# A minibinder against a PaaI family thioesterase

The target was a bacterial PaaI family thioesterase, and the starting design a minibinder of 63 residues. Every structure and binding outcome described here was computed, not measured.

Target sequence: MSDMNDTTNPLVELFRASIGKKLEGAPPFTAWLDGRILSAGVGEIEMQFVVRPEMANPTGLLHGGVQAAIIDDVFGMTAATLGDEGFRISVDLHVNFIDKVKVGDTVTARAKVLRNGRRITYAVCELRDSFGNLVARGDTNQLKTTFVPDYQKQLKNDPA

Starting binder: MSEEIRELVEELAGNRARYLGGVEKIVIEDFEEEKLVRYILYFKDGERTYSQTYAYRLLERSL

Co-folded model of the target and the binder:
């Protein structure tokens, strides 16, 4: 973080107030993931998710596609903590699947912005199981578009 | 491709190259007829590559 914009960013404060709580007003997909914020700062979010049976592949393990979805959704929330205007879209997403996670366990996603350029934000995320083992790693380039979504005009609470 | 698209692709590739490490060369390939652009990272081991392709239309949303 090379910018002192964080002290005026109401979304970071909102996320911190939401620590451990169900995210109210979340978009349908974010609500489906049903994560809980563990910590938030400018360009940094840690979230926890319970691995539900409907998130599993046929062998009872957290589906790789759901892992990617968690990582991407957390990237969106992490970008929102930067406090600048404009909606970011992920223009790529690279995910390495490293180890397994069973239904019933939890996963913790820790994402951080490594570079916030004028038009492109680069972020990374690690997904770990309840024992601290690395399960997956992701990185993304997010493109800042010229579109200003309605939620930014009223309240900045939507990641991505 | 436009100069703006080239600059974006250079930044996209640079970000990933710095993160992954061990990248020796970055090549950008323009497929103007298809409106696609690709970067390729060549690693110092001489064996691995990584590439990513983007549509012009997607990148233009930032311009």
């Amino acid at each position: 973080m090379s910018d002192m914009n964080d002290t005026t960013n109401p979304l970071v404060e909102l996320f911190r107030a939401s620590i451990g709580k169900k995210l109210e007003g979340a978009p349908p997909f974010t609500a489906w993931l049903d994560g809980r914020i563990l910590s938030a700062g400018v360009g940094e979010i840690e979230m926890q998710f319970v691995v539900r049976p409907e998130m599993a592949n046929p062998t009872g393990l957290l589906h790789g596609g759901v892992q990617a979805a968690i990582i991407d959704d957390v990237f969106g929330m992490t970008a929102a903590t930067l406090g600048d205007e404009g909606f970011r879209i992920s223009v790529d997403l690279h995910v390495n699947f490293i180890d397994k996670v069973k239904v019933g366990d939890t996963v913790t996603a820790r994402a951080k912005v490594l570079r916030n350029g004028r038009r492109i934000t680069y972020a990374v995320c690690e997904l770990r199981d309840s024992f601290g083992n690395l399960v997956a790693r992701g990185d993304t380039n997010q493109l800042k578009t010229t579109f200003v979504p309605d939620y930014q005009k009223q309240l900045k609470n939507d990641p991505a | 491709m436009s100069e703006e698209i080239r600059e974006l692709v250079e930044e996209l590739a640079g970000n990933r190259a710095r993160y992954l490490g061990g990248v020796e060369k970055i090549v950008i390939e323009d497929f103007e007829e298809e409106k696609l652009v690709r970067y390729i990272l060549y690693f110092k081991d001489g064996e691995r590559t990584y590439s990513q392709t983007y549509a012009y239309r997607l990148l233009e949303r930032s311009l």

The binder lay across the target's strands and neighbouring loops. On its first helix, Leu8, Glu11 and Leu12 met the target's Ile120, Asn15 hydrogen-bonded to Asn141, Arg16 paired with Asp92 and Asp139, and Tyr19 rested on Tyr122, Val124 and Asp139. From its third strand, Gln52 and Tyr54 reached the target's Asp92, while its second helix covered Ile89, Val91 and Leu143.

Each candidate was made from, and compared with, the best design so far, called the working design.

## Leu8Lys and Glu11Ser

Leu8Lys and Glu11Ser were evaluated together, and the prediction for binding was unfavorable. Both original first-helix residues had touched the target's Ile120, with Leu8 also meeting Arg119 and Leu143. No reliable pose emerged. Lysine may have suited this largely nonpolar patch poorly, but the mutations were not tested separately.

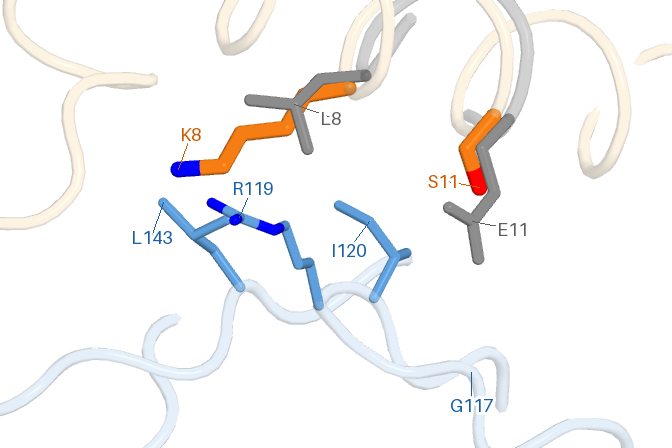
Leu8Lys and Glu11Ser near the target's Arg119, Ile120 and Leu143, with old side chains gray, new ones orange and target residues blue. Throughout, dashed lines are the polar contacts of just the one model drawn; the text goes by what most predictions agree on, which may be fewer bonds.

## Tyr50Ala

With Tyr50Ala, predicted binding increased, and this became the working design. The third-strand tyrosine had only grazed the target's His94, and alanine made no lasting contact. The binder's Arg16 now packed against His94 and Gln52 hydrogen-bonded to it, suggesting that removing the ring made room. Some contacts were lost, including the salt bridge from Arg16 to the target's Asp92.

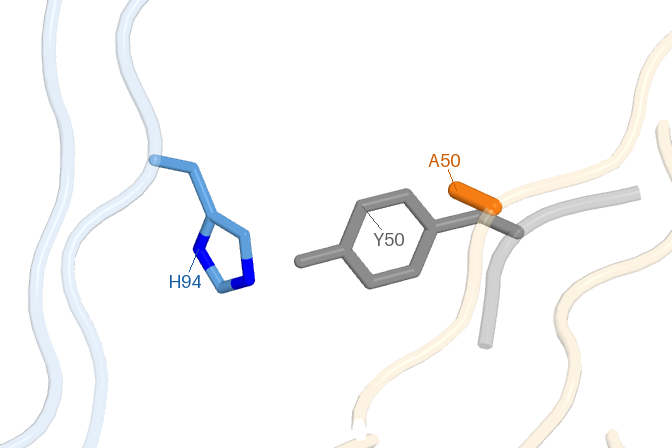
Tyr50Ala beside the target's His94.

## Tyr54His

As for Tyr54His, the binder was predicted to bind worse. This third-strand tyrosine had lain against the target's Val91 and Asp92, hydrogen-bonding to the latter. Histidine kept only Val91, probably lacking the reach for the carboxylate.

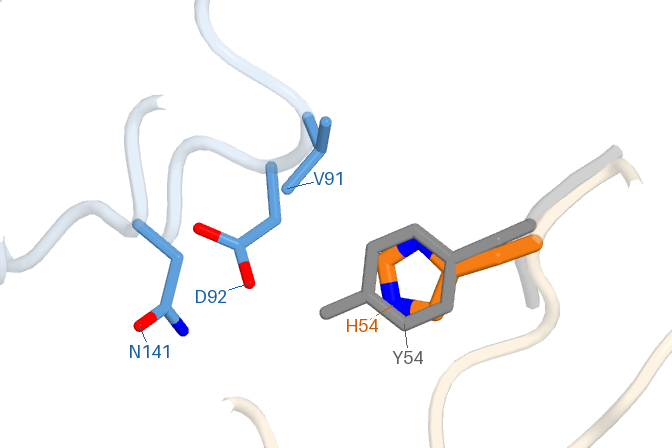
Tyr54His near the target's Val91 and Asp92.

## Arg16Asn

As far as modelled binding went, Arg16Asn was strongly detrimental, leaving no dependable pose. Arginine had reached from the first helix to the target's His94 and formed a salt bridge with Asp139. A short, neutral amide offered neither that length nor that charge.

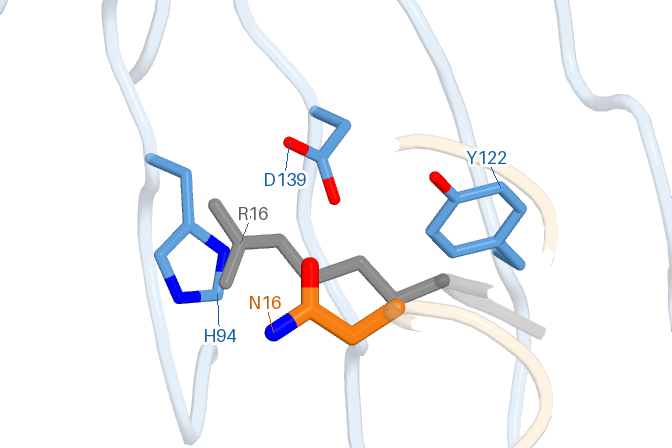
Arg16Asn near the target's His94 and Asp139.

## Leu12Arg

The computed verdict on Leu12Arg was strongly unfavorable. Leucine had nestled against the target's Ile120 and Asn141, whereas the candidate could not be placed with confidence. Burying a charge there was probably costly.

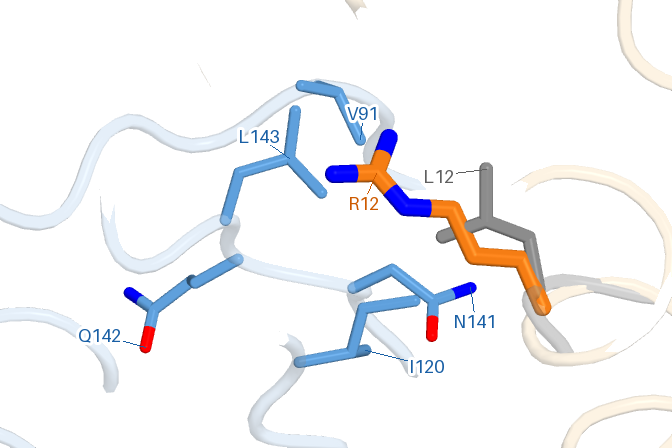
Leu12Arg, laid onto the earlier pose, near the target's Ile120 and Asn141.

## Gln52Arg and Tyr54Phe

With Gln52Arg and Tyr54Phe, predicted binding fell sharply, and the pose became uncertain. The original strand residues had hydrogen-bonded to the target's His94 and Asp92, respectively. Phenylalanine lacks the necessary hydroxyl and arginine may have crowded the site, though their shares of the loss were unresolved.

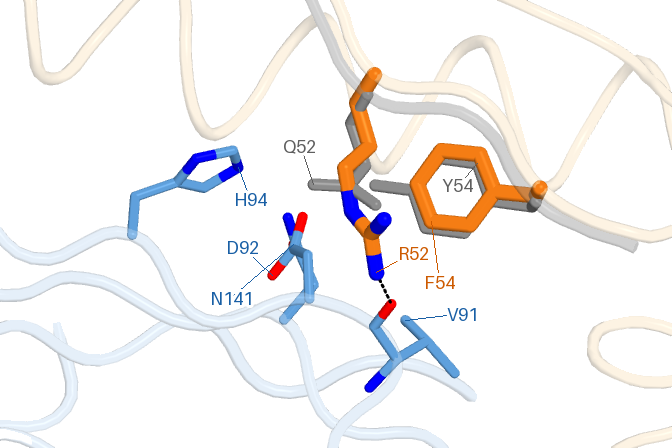
Gln52Arg and Tyr54Phe near the target's Val91, Asp92 and His94.

## Arg16Leu

Arg16Leu left the binder with much weaker predicted binding and no trustworthy pose. Like asparagine, leucine could not replace the salt bridge to the target's Asp139. Polar and nonpolar substitutes faring alike pointed to a need for arginine's charge, reach or both.

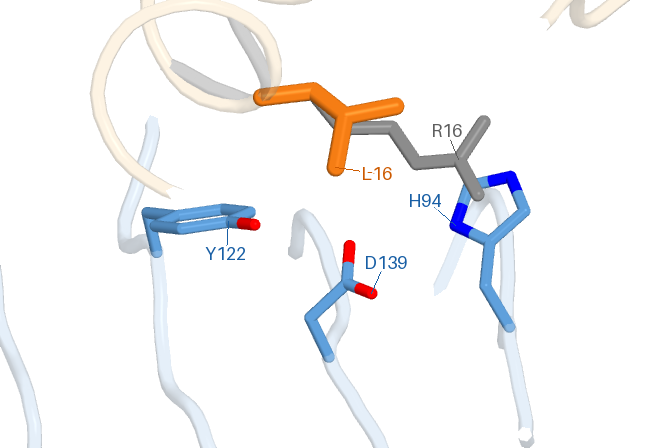
Arg16Leu, laid onto the earlier pose, near the target's His94 and Asp139.

## Leu12Met

For modelled binding, Leu12Met was beneficial, and it was carried forward. Methionine kept leucine's contacts with the target's Ile120 and Asn141 and added Val91, while the binder's Leu8 regained its starting contact with Leu143. A longer, flexible, uncharged chain seemed to fill the space better.

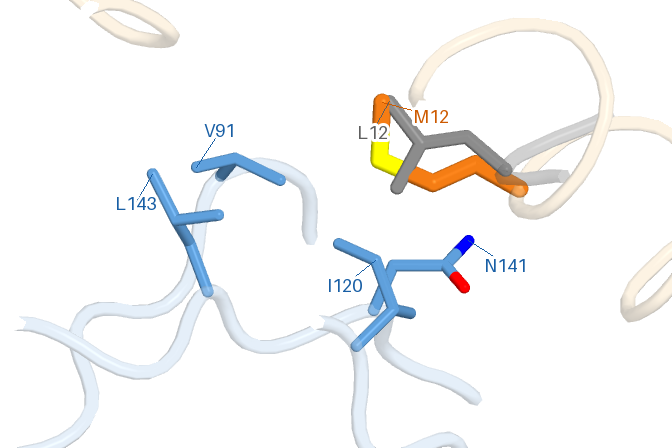
Leu12Met among the target's Val91, Ile120 and Asn141.

## Met12Leu and Tyr19Leu

Met12Leu with Tyr19Leu was judged unfavorable for predicted binding. Restoring leucine at position 12 gave up the target's Val91. Further along the helix, Leu19 retained the target's Tyr122, Val124 and Asp139 but missed Leu114 and Arg137, which tyrosine had reached. The reversion alone might have explained the decline.

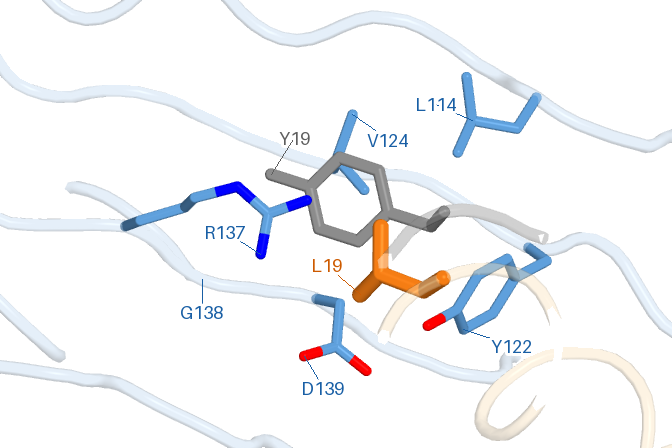
Tyr19Leu near the target's Leu114, Tyr122, Val124 and Arg137.

## Met12Asp and Leu58Phe

Predicted binding dropped steeply with Met12Asp and Leu58Phe, and no convincing pose remained. Both Met12 and the second helix's Leu58 had touched the target's Val91. As with arginine earlier, a charge at position 12 was a plausible cause, but the bulkier Phe58 could also have contributed.

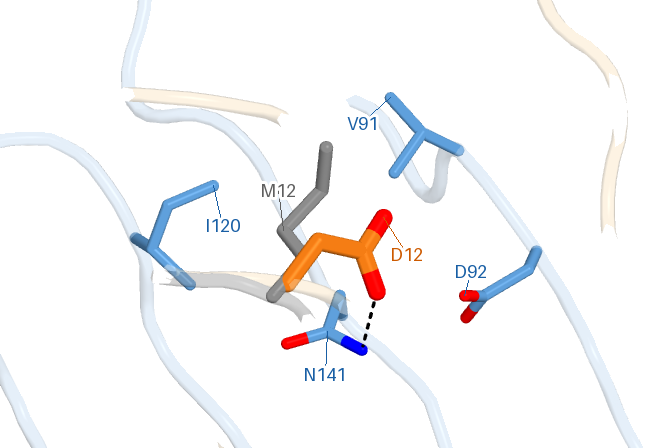
Met12Asp near the target's Val91, Asp92, Ile120 and Asn141.

## Tyr19Met and Tyr54Phe

With Tyr19Met and Tyr54Phe, the binder was expected to bind far worse. Met19 missed the target's Leu114 and Arg137. Phe54 kept Val91 but lost the packing and hydrogen bond with the target's Asp92, from which the binder's Gln52 also withdrew. Two parts of the interface thinned at once, so neither mutation could be singled out.

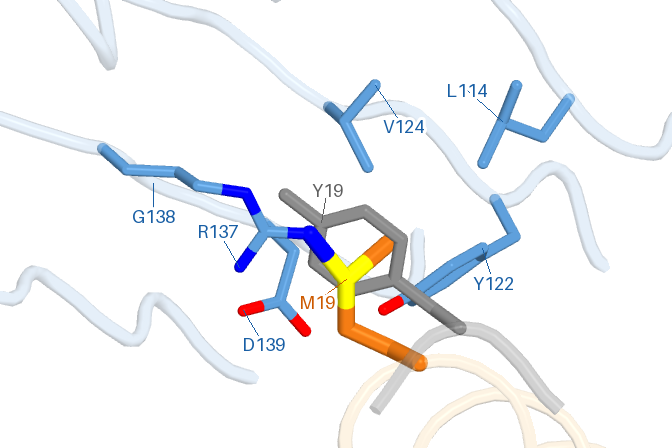
Tyr19Met near the target's Leu114, Tyr122, Val124 and Arg137.

## Tyr19Phe and Tyr39Ile

In the predictions, Tyr19Phe with Tyr39Ile was highly detrimental to binding. Phe19 preserved tyrosine's packing, and Ile39, on the second strand, lost only a glancing touch on the target's His94. The binder's Gln52 shifted its packing from the target's Asp92 to His94. These modest changes did not explain so large a loss.

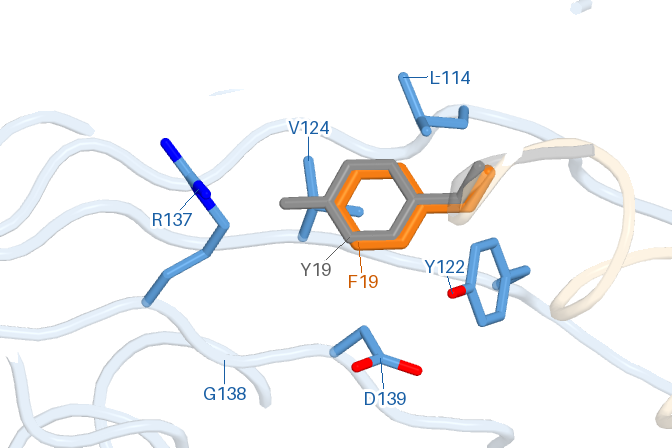
Tyr19Phe near the target's Leu114, Tyr122, Val124 and Arg137.

## Ser62Ala and Leu63Phe

Ser62Ala and Leu63Phe together drew a favorable prediction, and both entered the working design. Neither C-terminal residue had been holding a steady contact. Now Ala62 packed against the target's Leu143 and Phe63 against Arg119, plausibly securing this end through a small nonpolar contact and a ring beside arginine.

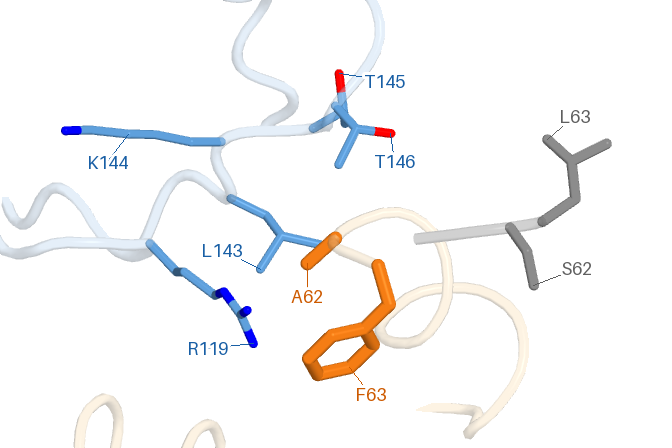
Ser62Ala and Leu63Phe near the target's Arg119 and Leu143, with the old binder laid onto the new pose.

## Gln52Thr

Gln52Thr brought essentially no change in predicted binding and was not retained. Threonine gave up glutamine's packing on the target's Asp92 but still hydrogen-bonded to His94, suggesting that this bond mattered more than side-chain length.

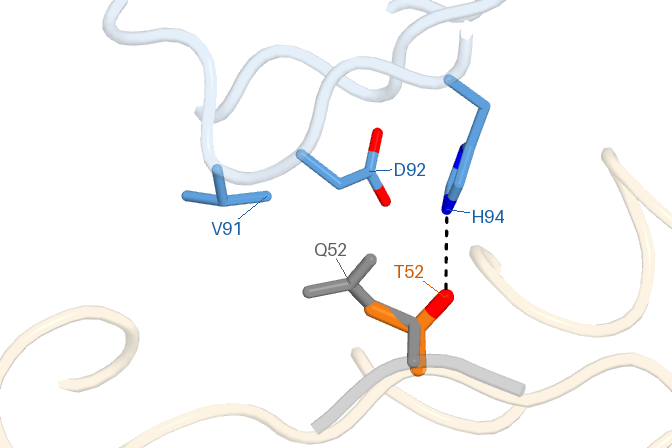
Gln52Thr near the target's Asp92 and His94.

## Arg61Leu

As for Arg61Leu, the binder was predicted to bind about as well as before, and arginine stayed. It had rested on the target's Ile89 from the second helix, whereas leucine merely brushed Ile89, Leu143, Thr145 and Thr146. The charge appeared dispensable.

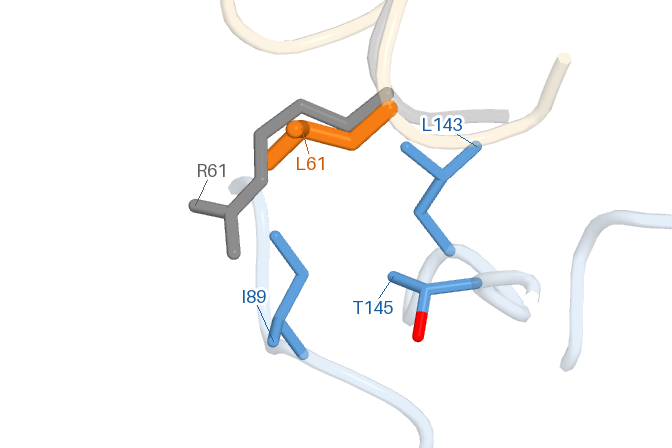
Arg61Leu near the target's Ile89, Leu143 and Thr145.

## Leu58Lys

Where modelled binding was concerned, Leu58Lys was detrimental. Lysine still touched the target's Ile89 and Val91, and the binder's Met12 gained a backbone hydrogen bond to Asn141. The contacts alone did not explain the loss, though a charge may have been unwelcome beside two nonpolar residues.

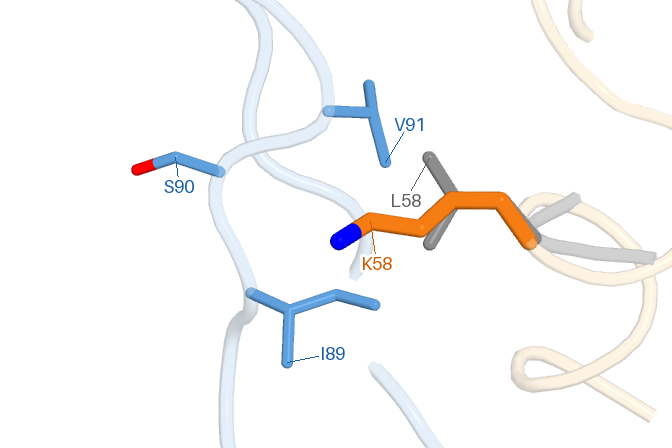
Leu58Lys against the target's Ile89 and Val91.

## Ala62Ser

Ala62Ser was assessed on its own, and the predicted effect was unfavorable. Serine left the target's Leu143 and only skimmed Thr146, while the binder's Arg61 lost Ile89. Since Phe63 remained, this reversion showed that alanine contributed in its own right, probably by better suiting a nonpolar neighbour.

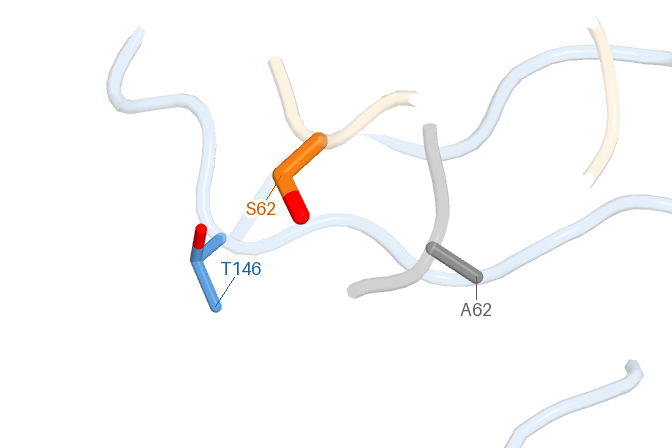
Ala62Ser near the target's Thr146, with the old binder laid onto the new pose.

## Leu58Ala

With Leu58Ala, predicted binding decreased. Alanine lost the target's Val91 and scarcely reached Ile89 and Leu143, and the binder's Phe63 came away from Arg119. Taken with the lysine result, this suggested that position 58 needed both bulk and nonpolar character.

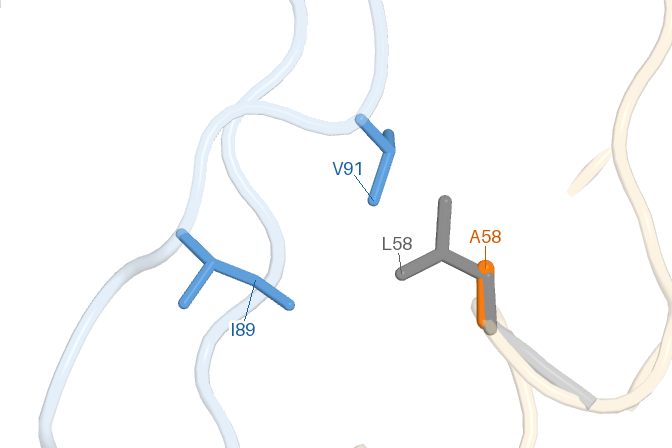
Leu58Ala near the target's Ile89 and Val91.

## The final design

The best design carried Leu12Met, Tyr50Ala, Ser62Ala and Leu63Phe. It was predicted to bind far better than the start, with a confidently modelled interface.

Final binder: MSEEIRELVEEMAGNRARYLGGVEKIVIEDFEEEKLVRYILYFKDGERTASQTYAYRLLERAF

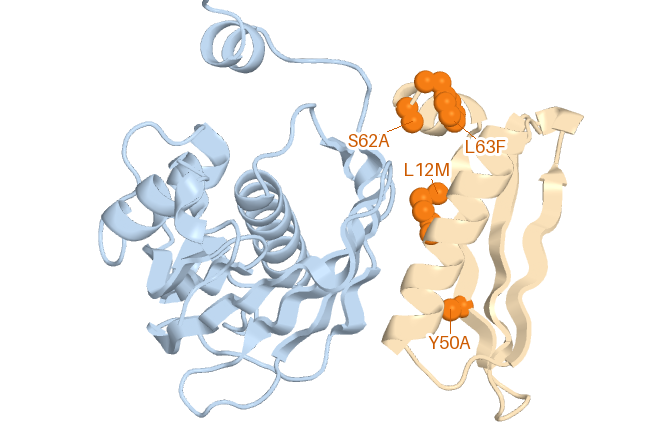
The final complex, with the target pale blue, the binder pale orange and side chains that differ from the start as orange spheres.

## What the target wanted from a binder

The predictions favored nonpolar side chains over the target's Ile89, Val91, Ile120 and Leu143: methionine at binder position 12, leucine at 58 and alanine at 62. Leu8 and Phe63 flanked this patch at the target's Arg119, though neither was tested alone.

Among the polar contacts, they favored Arg16 for the target's Asp139 and His94, Tyr54 for Asp92, and a hydrogen-bonding residue at 52 for His94, with a small residue at 50 apparently leaving room. Tyr19 spread across the target's Leu114, Tyr122 and Val124 and, in the final model, hydrogen-bonded to Arg137. Every candidate replacing it fared worse, but each carried a second mutation. Position 61 tolerated leucine.

The changes to avoid, by these predictions, were charge at binder positions 12 and 58, shrinking 58, serine at 62, short neutral replacements for Arg16, and rings at 54 unable to hydrogen-bond to the target's Asp92.